# Reading a nanobody interface with an archaeal L7Ae-family protein

The starting design is a 118-residue nanobody that sits against its target, an archaeal protein of the ribosomal L7Ae/L30e/S12e/Gadd45 family, mainly through CDR3 and nearby framework residues. Nothing here is measured; every structure and outcome is predicted.

Target sequence: MPKNQIDSVSGEIKKLLKSKRLIIGTQRTLKGLKEGKLQRVYVSSNCPASVRQDIAHYVRIHPVEIVEMEQPNEDVGVLCKKPFLISVLGLLKEGTA

Starting nanobody: QVQLQESGGGLVQAGGSLRLSCAGSGRTFSKSQDAWFRQAPGKEREFVSSIYLDVRGTVYRDSVKGRFTIARDNAANAVYLQMNSLKPEDTAVYYCAAYDEFEDEVYWGQGTQVTVSS

Numbering runs sequentially along each chain, not by an antibody scheme. Binder Ala35, Phe37, Phe47, Val59, Ala97, Tyr99, Val106 and Trp108 gather around a hydrophobic target loop, Pro83 to Leu85. Binder Glu101 hydrogen-bonds to the backbone of target Thr26, Gln27 and Arg28, while binder Asp104 forms a salt bridge with target Lys82.

Each variant carries substitutions in the binder and is compared with its parent, the best design so far.

## 1. Asp54Glu/Val55Ile/Tyr99Asp

Does Asp54Glu/Val55Ile/Tyr99Asp render the nanobody less effective at binding the target?

Prediction: Yes, far less effective, and the parent stays. Binder Asp54 and Val55 have no stable contacts, but Tyr99 lies against target Ile24, Lys82 and Phe84. The variant cannot be placed reliably. A charge in this largely nonpolar site is a likely cause, though it is not tested alone.

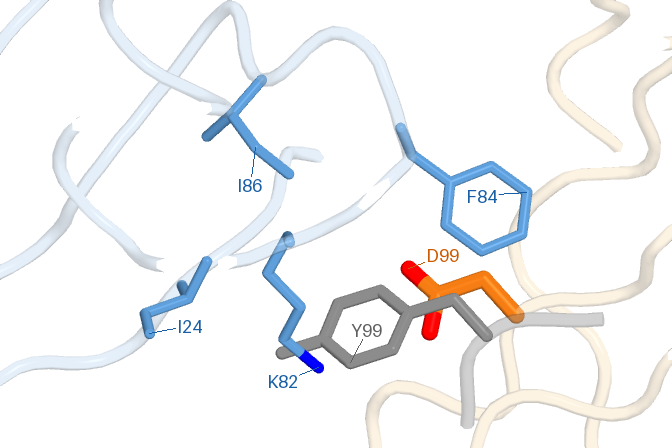
Tyr99Asp, with the old side chain in gray, the new in orange, and target Ile24, Lys82, Phe84 and Ile86 in blue. The close-ups each come from a single predicted structure, whose polar contacts are dashed; the text counts only contacts that most of the models share.

## 2. Leu53Asn/Ala98Gly/Tyr99His

Does Leu53Asn/Ala98Gly/Tyr99His reduce binding to the target?

Prediction: Yes, it reduces it greatly, leaving no dependable binding mode. In the parent, Leu53 only grazes target Gln27, and Ala98 target Phe84. Histidine is smaller and more polar than the well-packed tyrosine, and glycine may loosen CDR3; either could contribute.

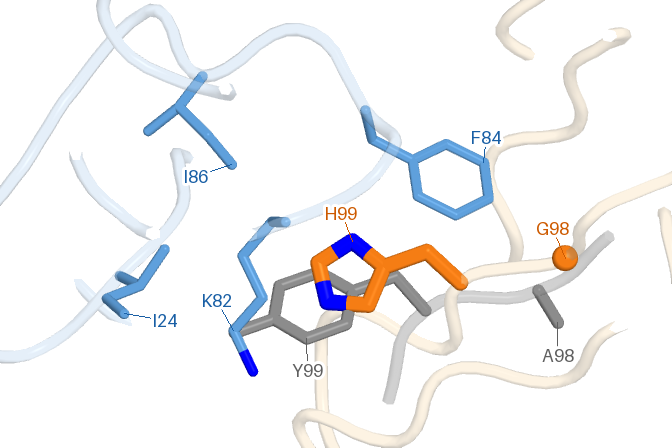
Tyr99His and Ala98Gly beside target Ile24, Lys82, Phe84 and Ile86.

## 3. Asp54Lys/Val55Asn/Glu101Thr

After Asp54Lys/Val55Asn/Glu101Thr, how well does this nanobody bind?

Prediction: Probably far less well than before, with its position on the target uncertain. Of the replaced residues, only Glu101 has steady contacts, including hydrogen bonds to the backbone of target Thr26 to Arg28. These begin a helix, where exposed amides suit a carboxylate. Short, neutral threonine probably cannot fill that role.

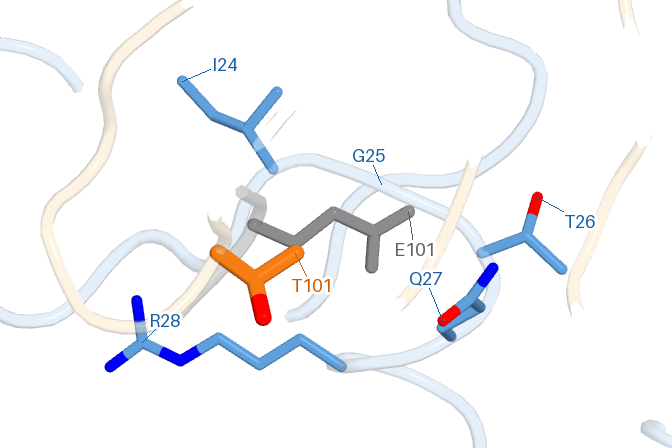
Glu101Thr overlaid on the parent's pose, with target Ile24 to Arg28.

## 4. Ser32Arg/Phe102Tyr/Asp104Glu

Does Ser32Arg/Phe102Tyr/Asp104Glu make the nanobody a less effective binder?

Prediction: Yes, much less effective, and no convincing complex forms. In the parent, Ser32 brushes target Gln27, Phe102 rests on target Arg28 and Lys31, and Asp104 pairs with target Lys82. Arginine may crowd the interface, or the longer acid may misalign the salt bridge, but the effects cannot be separated.

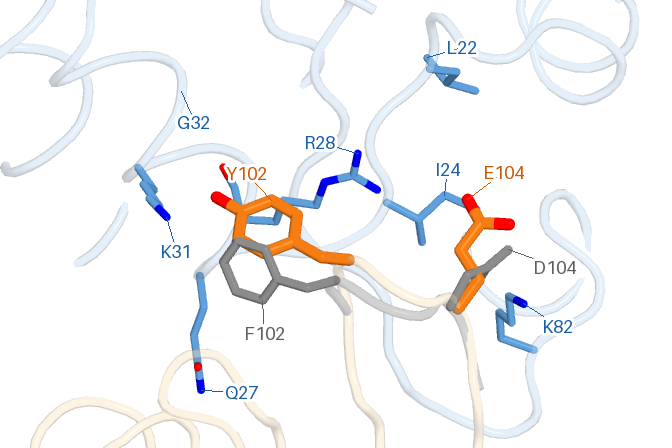
Phe102Tyr and Asp104Glu overlaid on the parent's pose, near target Arg28, Lys31 and Lys82.

## 5. Ser32Pro

Does Ser32Pro reduce binding to the target?

Prediction: Yes, it reduces it. The light touch on target Gln27 disappears, and binder Tyr99 loses contact with target Ile24. Proline restricts the backbone, so it may reshape CDR1 and disturb neighboring CDR3.

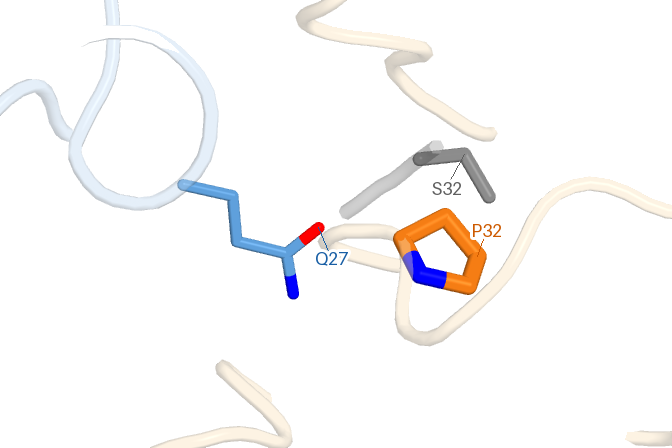
Ser32Pro beside target Gln27.

## 6. Asp54Asn

After Asp54Asn, how well does this nanobody bind?

Prediction: Probably about as well as before, so the parent stays. Aspartate has no lasting contact here, and asparagine only skims target Gln27. The charge seems to matter little in this parent.

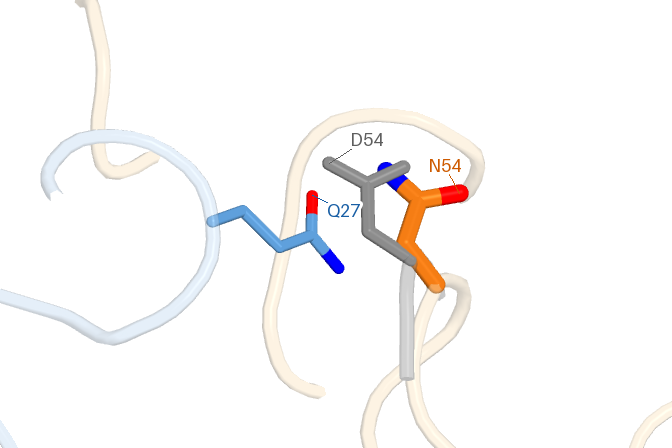
Asp54Asn beside target Gln27.

## 7. Ala35Ser/Tyr52His/Asp104Ser

Does Ala35Ser/Tyr52His/Asp104Ser render the nanobody less effective at binding?

Prediction: Yes, far less effective, with no trustworthy placement. In the parent, Ala35 meets target Phe84, Tyr52 meets target Thr26, and Asp104 pairs with target Lys82. A hydroxyl beside the phenyl ring and the removal of a charge partner are both plausible costs.

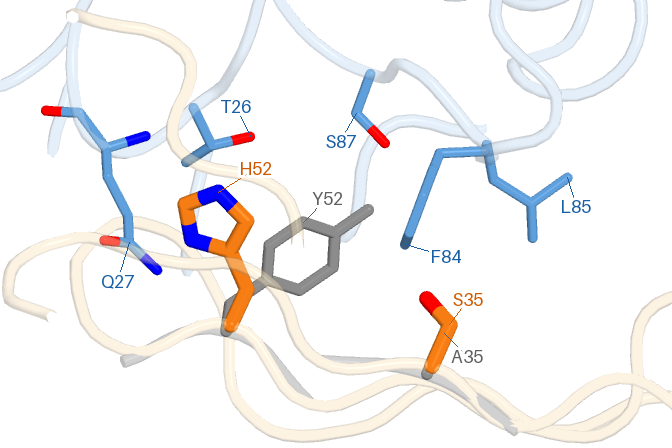
Tyr52His and Ala35Ser overlaid on the parent's pose, near target Thr26, Phe84 and Leu85.

## 8. Lys31Ser/Val55Thr/Tyr99Phe

Does Lys31Ser/Val55Thr/Tyr99Phe reduce binding to the target?

Prediction: No, it increases it, and this variant becomes the parent. Binder Phe99 keeps tyrosine's contacts and adds target Ile86, suggesting that the site suits a ring without a hydroxyl. Binder position 31 gives up a faint contact with target Gln27, and Thr55 gains one with target Val51. Elsewhere, binder Ser32 settles against target Gln27, while binder Tyr52 leaves target Thr26. No single substitution can take the credit.

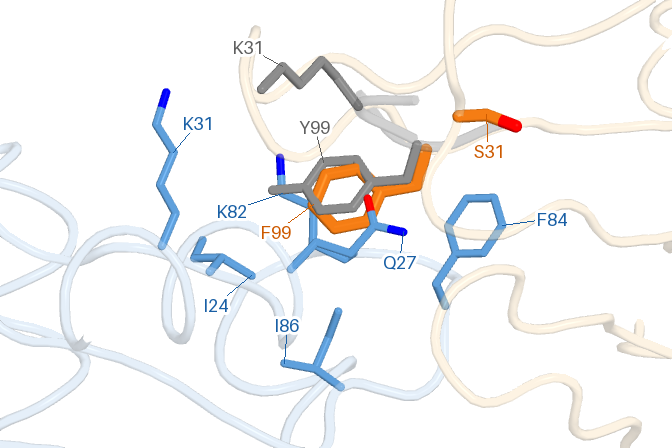
Tyr99Phe and Lys31Ser with target Ile24, Gln27, Lys82, Phe84 and Ile86.

## 9. Gly57Asp

After Gly57Asp, how well does this nanobody bind?

Prediction: Probably about as well as before, and the parent is unchanged. Glycine makes no stable contact, whereas aspartate hydrogen-bonds to target Ser50. The bond may only repay the cost of stripping water from the acid.

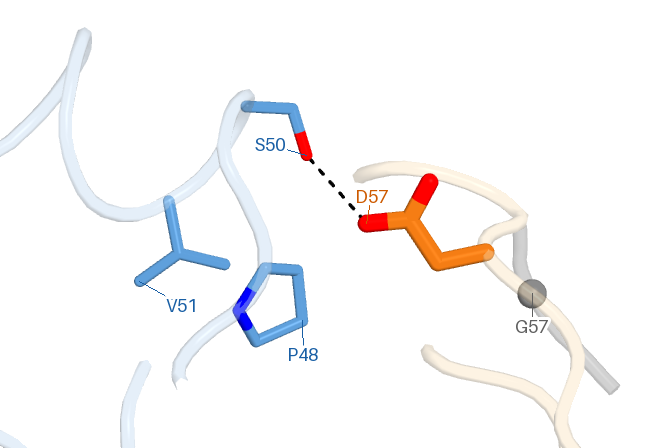
Gly57Asp beside target Pro48, Ser50 and Val51.

## 10. Glu101His

Does Glu101His make the nanobody less effective at binding the target?

Prediction: Yes, far less effective. Glutamate lies against target Gly25 and Gln27 and caps the helix through backbone hydrogen bonds; with histidine, no reliable complex emerges. This lone substitution supports the inference that the carboxylate anchors the binder.

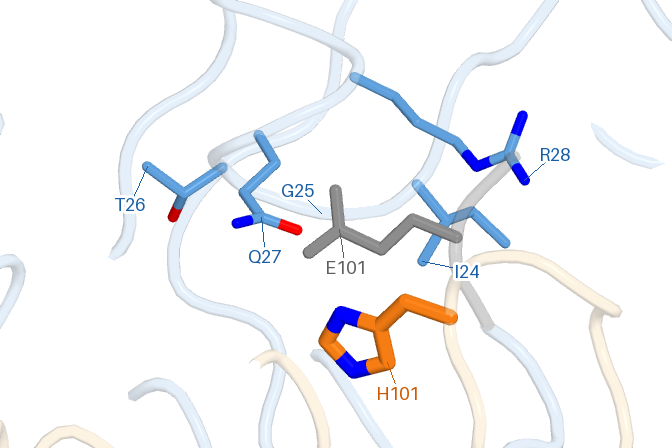
Glu101His with target Ile24 to Arg28.

## 11. Val106Ala

Does Val106Ala reduce binding to the target?

Prediction: Yes, it reduces it sharply. Valine touches target Pro83 and Phe84, but alanine reaches only Pro83, and the nanobody shifts. Binder Gln33 and Ala35 lose target Phe84, and binder Phe37 loses target Pro83. New contacts with target Leu85 and Thr26 apparently do not compensate. Valine's branches probably help seat the target loop.

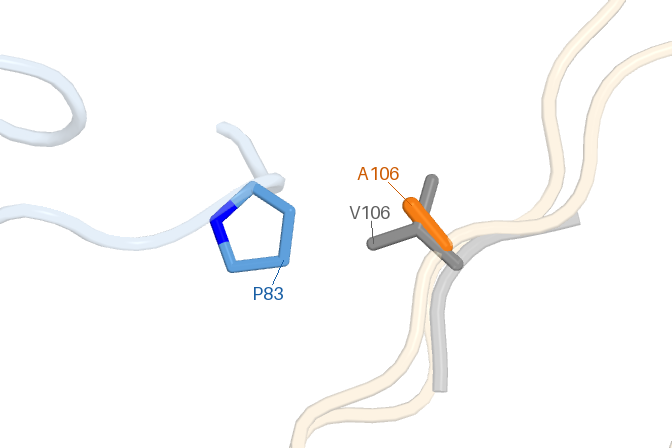
Val106Ala near target Pro83, with the parent overlaid on the new pose.

## 12. Gln33Trp

After Gln33Trp, how well does this nanobody bind?

Prediction: Probably much less well than before, with no clear binding mode. In the current parent, Gln33 lies against target Phe84 and hydrogen-bonds to the backbone of target Leu85. Tryptophan is probably too bulky to fit there and preserve that bond.

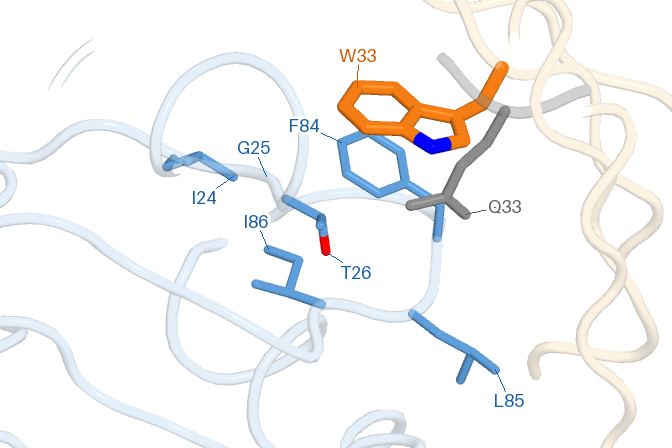
Gln33Trp with target Ile24 to Thr26 and Phe84 to Ile86.

## 13. Asp54Gly/Thr55Val/Phe99Leu

Does Asp54Gly/Thr55Val/Phe99Leu render the nanobody less effective at binding?

Prediction: Yes, far less effective, and its placement becomes doubtful. In the parent, Asp54 now rests on target Thr26 and Gln27, Thr55 grazes target Val51, and Phe99 fits among target Ile24, Lys82, Phe84 and Ile86. Leucine may be a poor replacement for a flat ring, though the CDR2 changes could also be responsible.

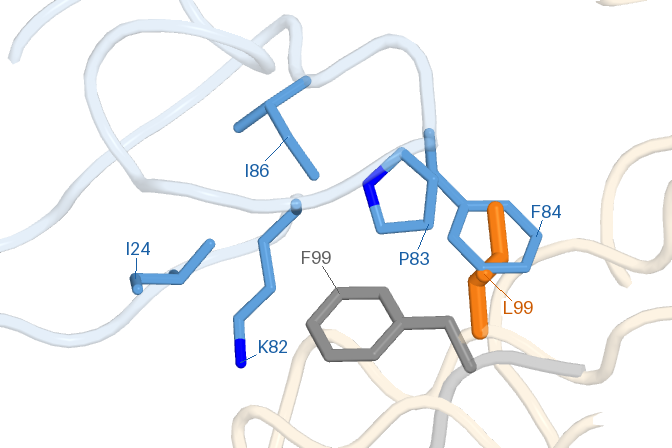
Phe99Leu overlaid on the parent's pose, with target Ile24, Lys82, Phe84 and Ile86.

## 14. Tyr52Leu

Does Tyr52Leu reduce binding to the target?

Prediction: No, it increases it, and the substitution is carried forward. The parent's tyrosine touches target Leu85, whereas leucine has no consistent contact. The contacts do not explain this gain.

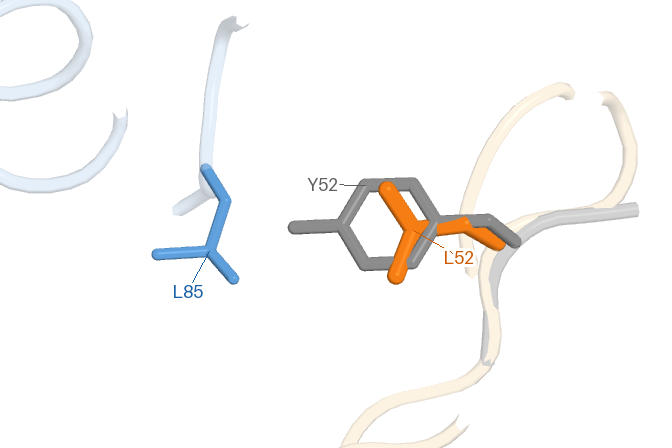
Tyr52Leu beside target Leu85.

## 15. Phe102Asp

After Phe102Asp, how well does this nanobody bind?

Prediction: Probably less well than before. Phenylalanine covers target Gln27, Arg28 and Lys31, while aspartate scarcely reaches Arg28. Binder Ser32 also loses its hydrogen bond to target Gln27. Despite its positive charge, this patch seems to prefer a ring along its side-chain carbons to a short acid.

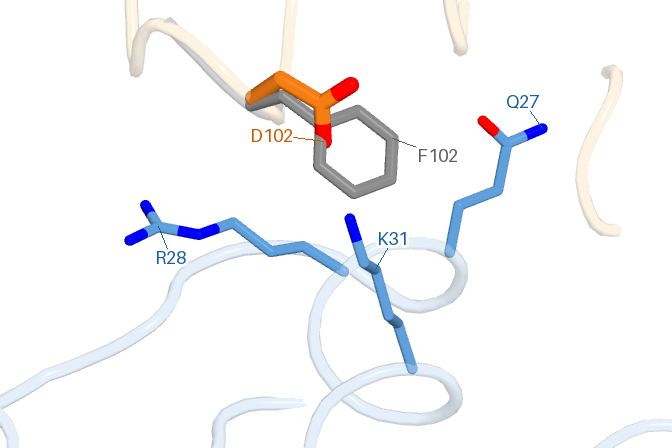
Phe102Asp with target Gln27, Arg28 and Lys31.

## 16. Asp54Tyr/Glu101Gln/Phe102Ala

Does Asp54Tyr/Glu101Gln/Phe102Ala make the nanobody a less effective binder?

Prediction: Yes, much less effective, with no credible docking arrangement. All three parent residues contact the target helix that starts at Thr26. Tyrosine adds bulk, glutamine removes the capping charge, and alanine removes a ring; any of these could matter.

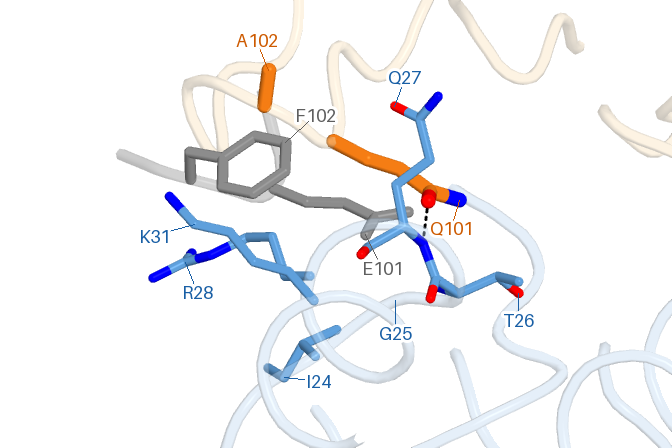
Glu101Gln and Phe102Ala with target Ile24 to Arg28 and Lys31.

## 17. Gly57Asp/Val59Phe/Glu105Lys

Does Gly57Asp/Val59Phe/Glu105Lys reduce binding to the target?

Prediction: No, it increases it, and all three substitutions are kept. Binder Phe59 retains valine's contact with target Leu85 and extends to target Pro48. Unlike glycine, binder Asp57 also meets Pro48 and hydrogen-bonds to target Ser50. Binder position 105 has no steady contact before or after. Since Gly57Asp alone makes little difference in an earlier parent, the larger ring is a plausible contributor, but it is not isolated.

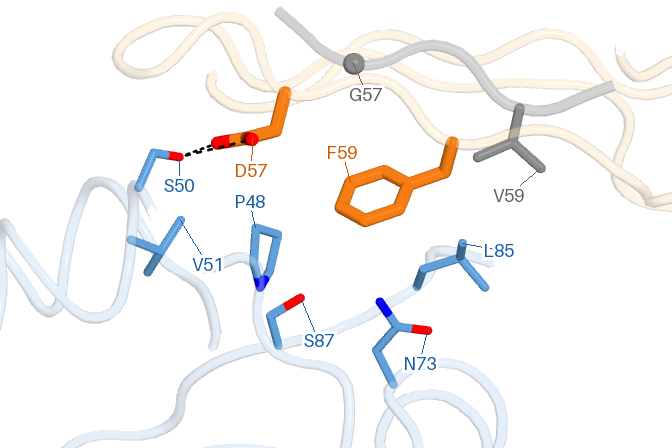
Val59Phe and Gly57Asp near target Pro48, Ser50 and Leu85.

## The final design and what the target wants

Variant 17 is the best overall and is predicted to bind far better than the starting design. It carries Lys31Ser/Tyr52Leu/Val55Thr/Gly57Asp/Val59Phe/Tyr99Phe/Glu105Lys.

Final nanobody: QVQLQESGGGLVQAGGSLRLSCAGSGRTFSSSQDAWFRQAPGKEREFVSSILLDTRDTFYRDSVKGRFTIARDNAANAVYLQMNSLKPEDTAVYYCAAFDEFEDKVYWGQGTQVTVSS

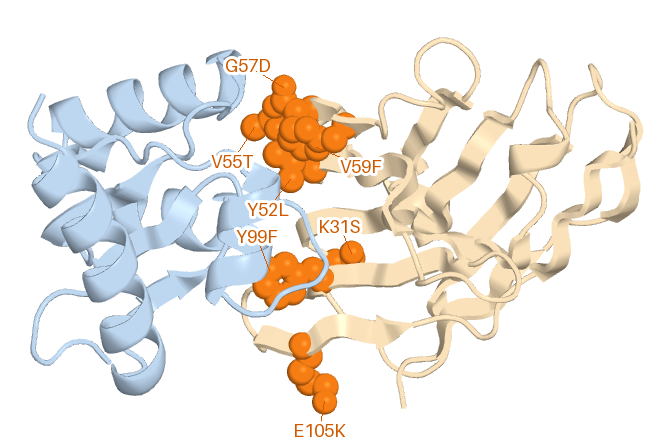
The final complex, with the target in pale blue, the binder in pale orange, and side chains that differ from the start as orange spheres.

The predictions favor a close, mostly nonpolar fit around target Pro83, Phe84 and Leu85. The binder supplies small Ala35 and Ala97, branched Val106, and aromatic Phe37, Phe47, Phe99 and Trp108, with Gln33 bonding to the loop's backbone and Asp104 pairing with target Lys82.

At the target helix beginning with Thr26, they favor binder Glu101 as a cap, Ser32 as a small hydrogen-bonding partner, and Phe102 as a ring across the long side chains. In CDR2, the favored combination sets Leu52 against target Thr26 in the final complex, Thr55 against target Val51, and Asp57 and Phe59 against target Pro48.

The clearest binder changes to avoid, each predicted to weaken binding on its own, are proline at 32, tryptophan at 33, histidine at 101, aspartate at 102 and alanine at 106. Aspartate, histidine and leucine at 99 also look unfavorable, although each appears only alongside other substitutions.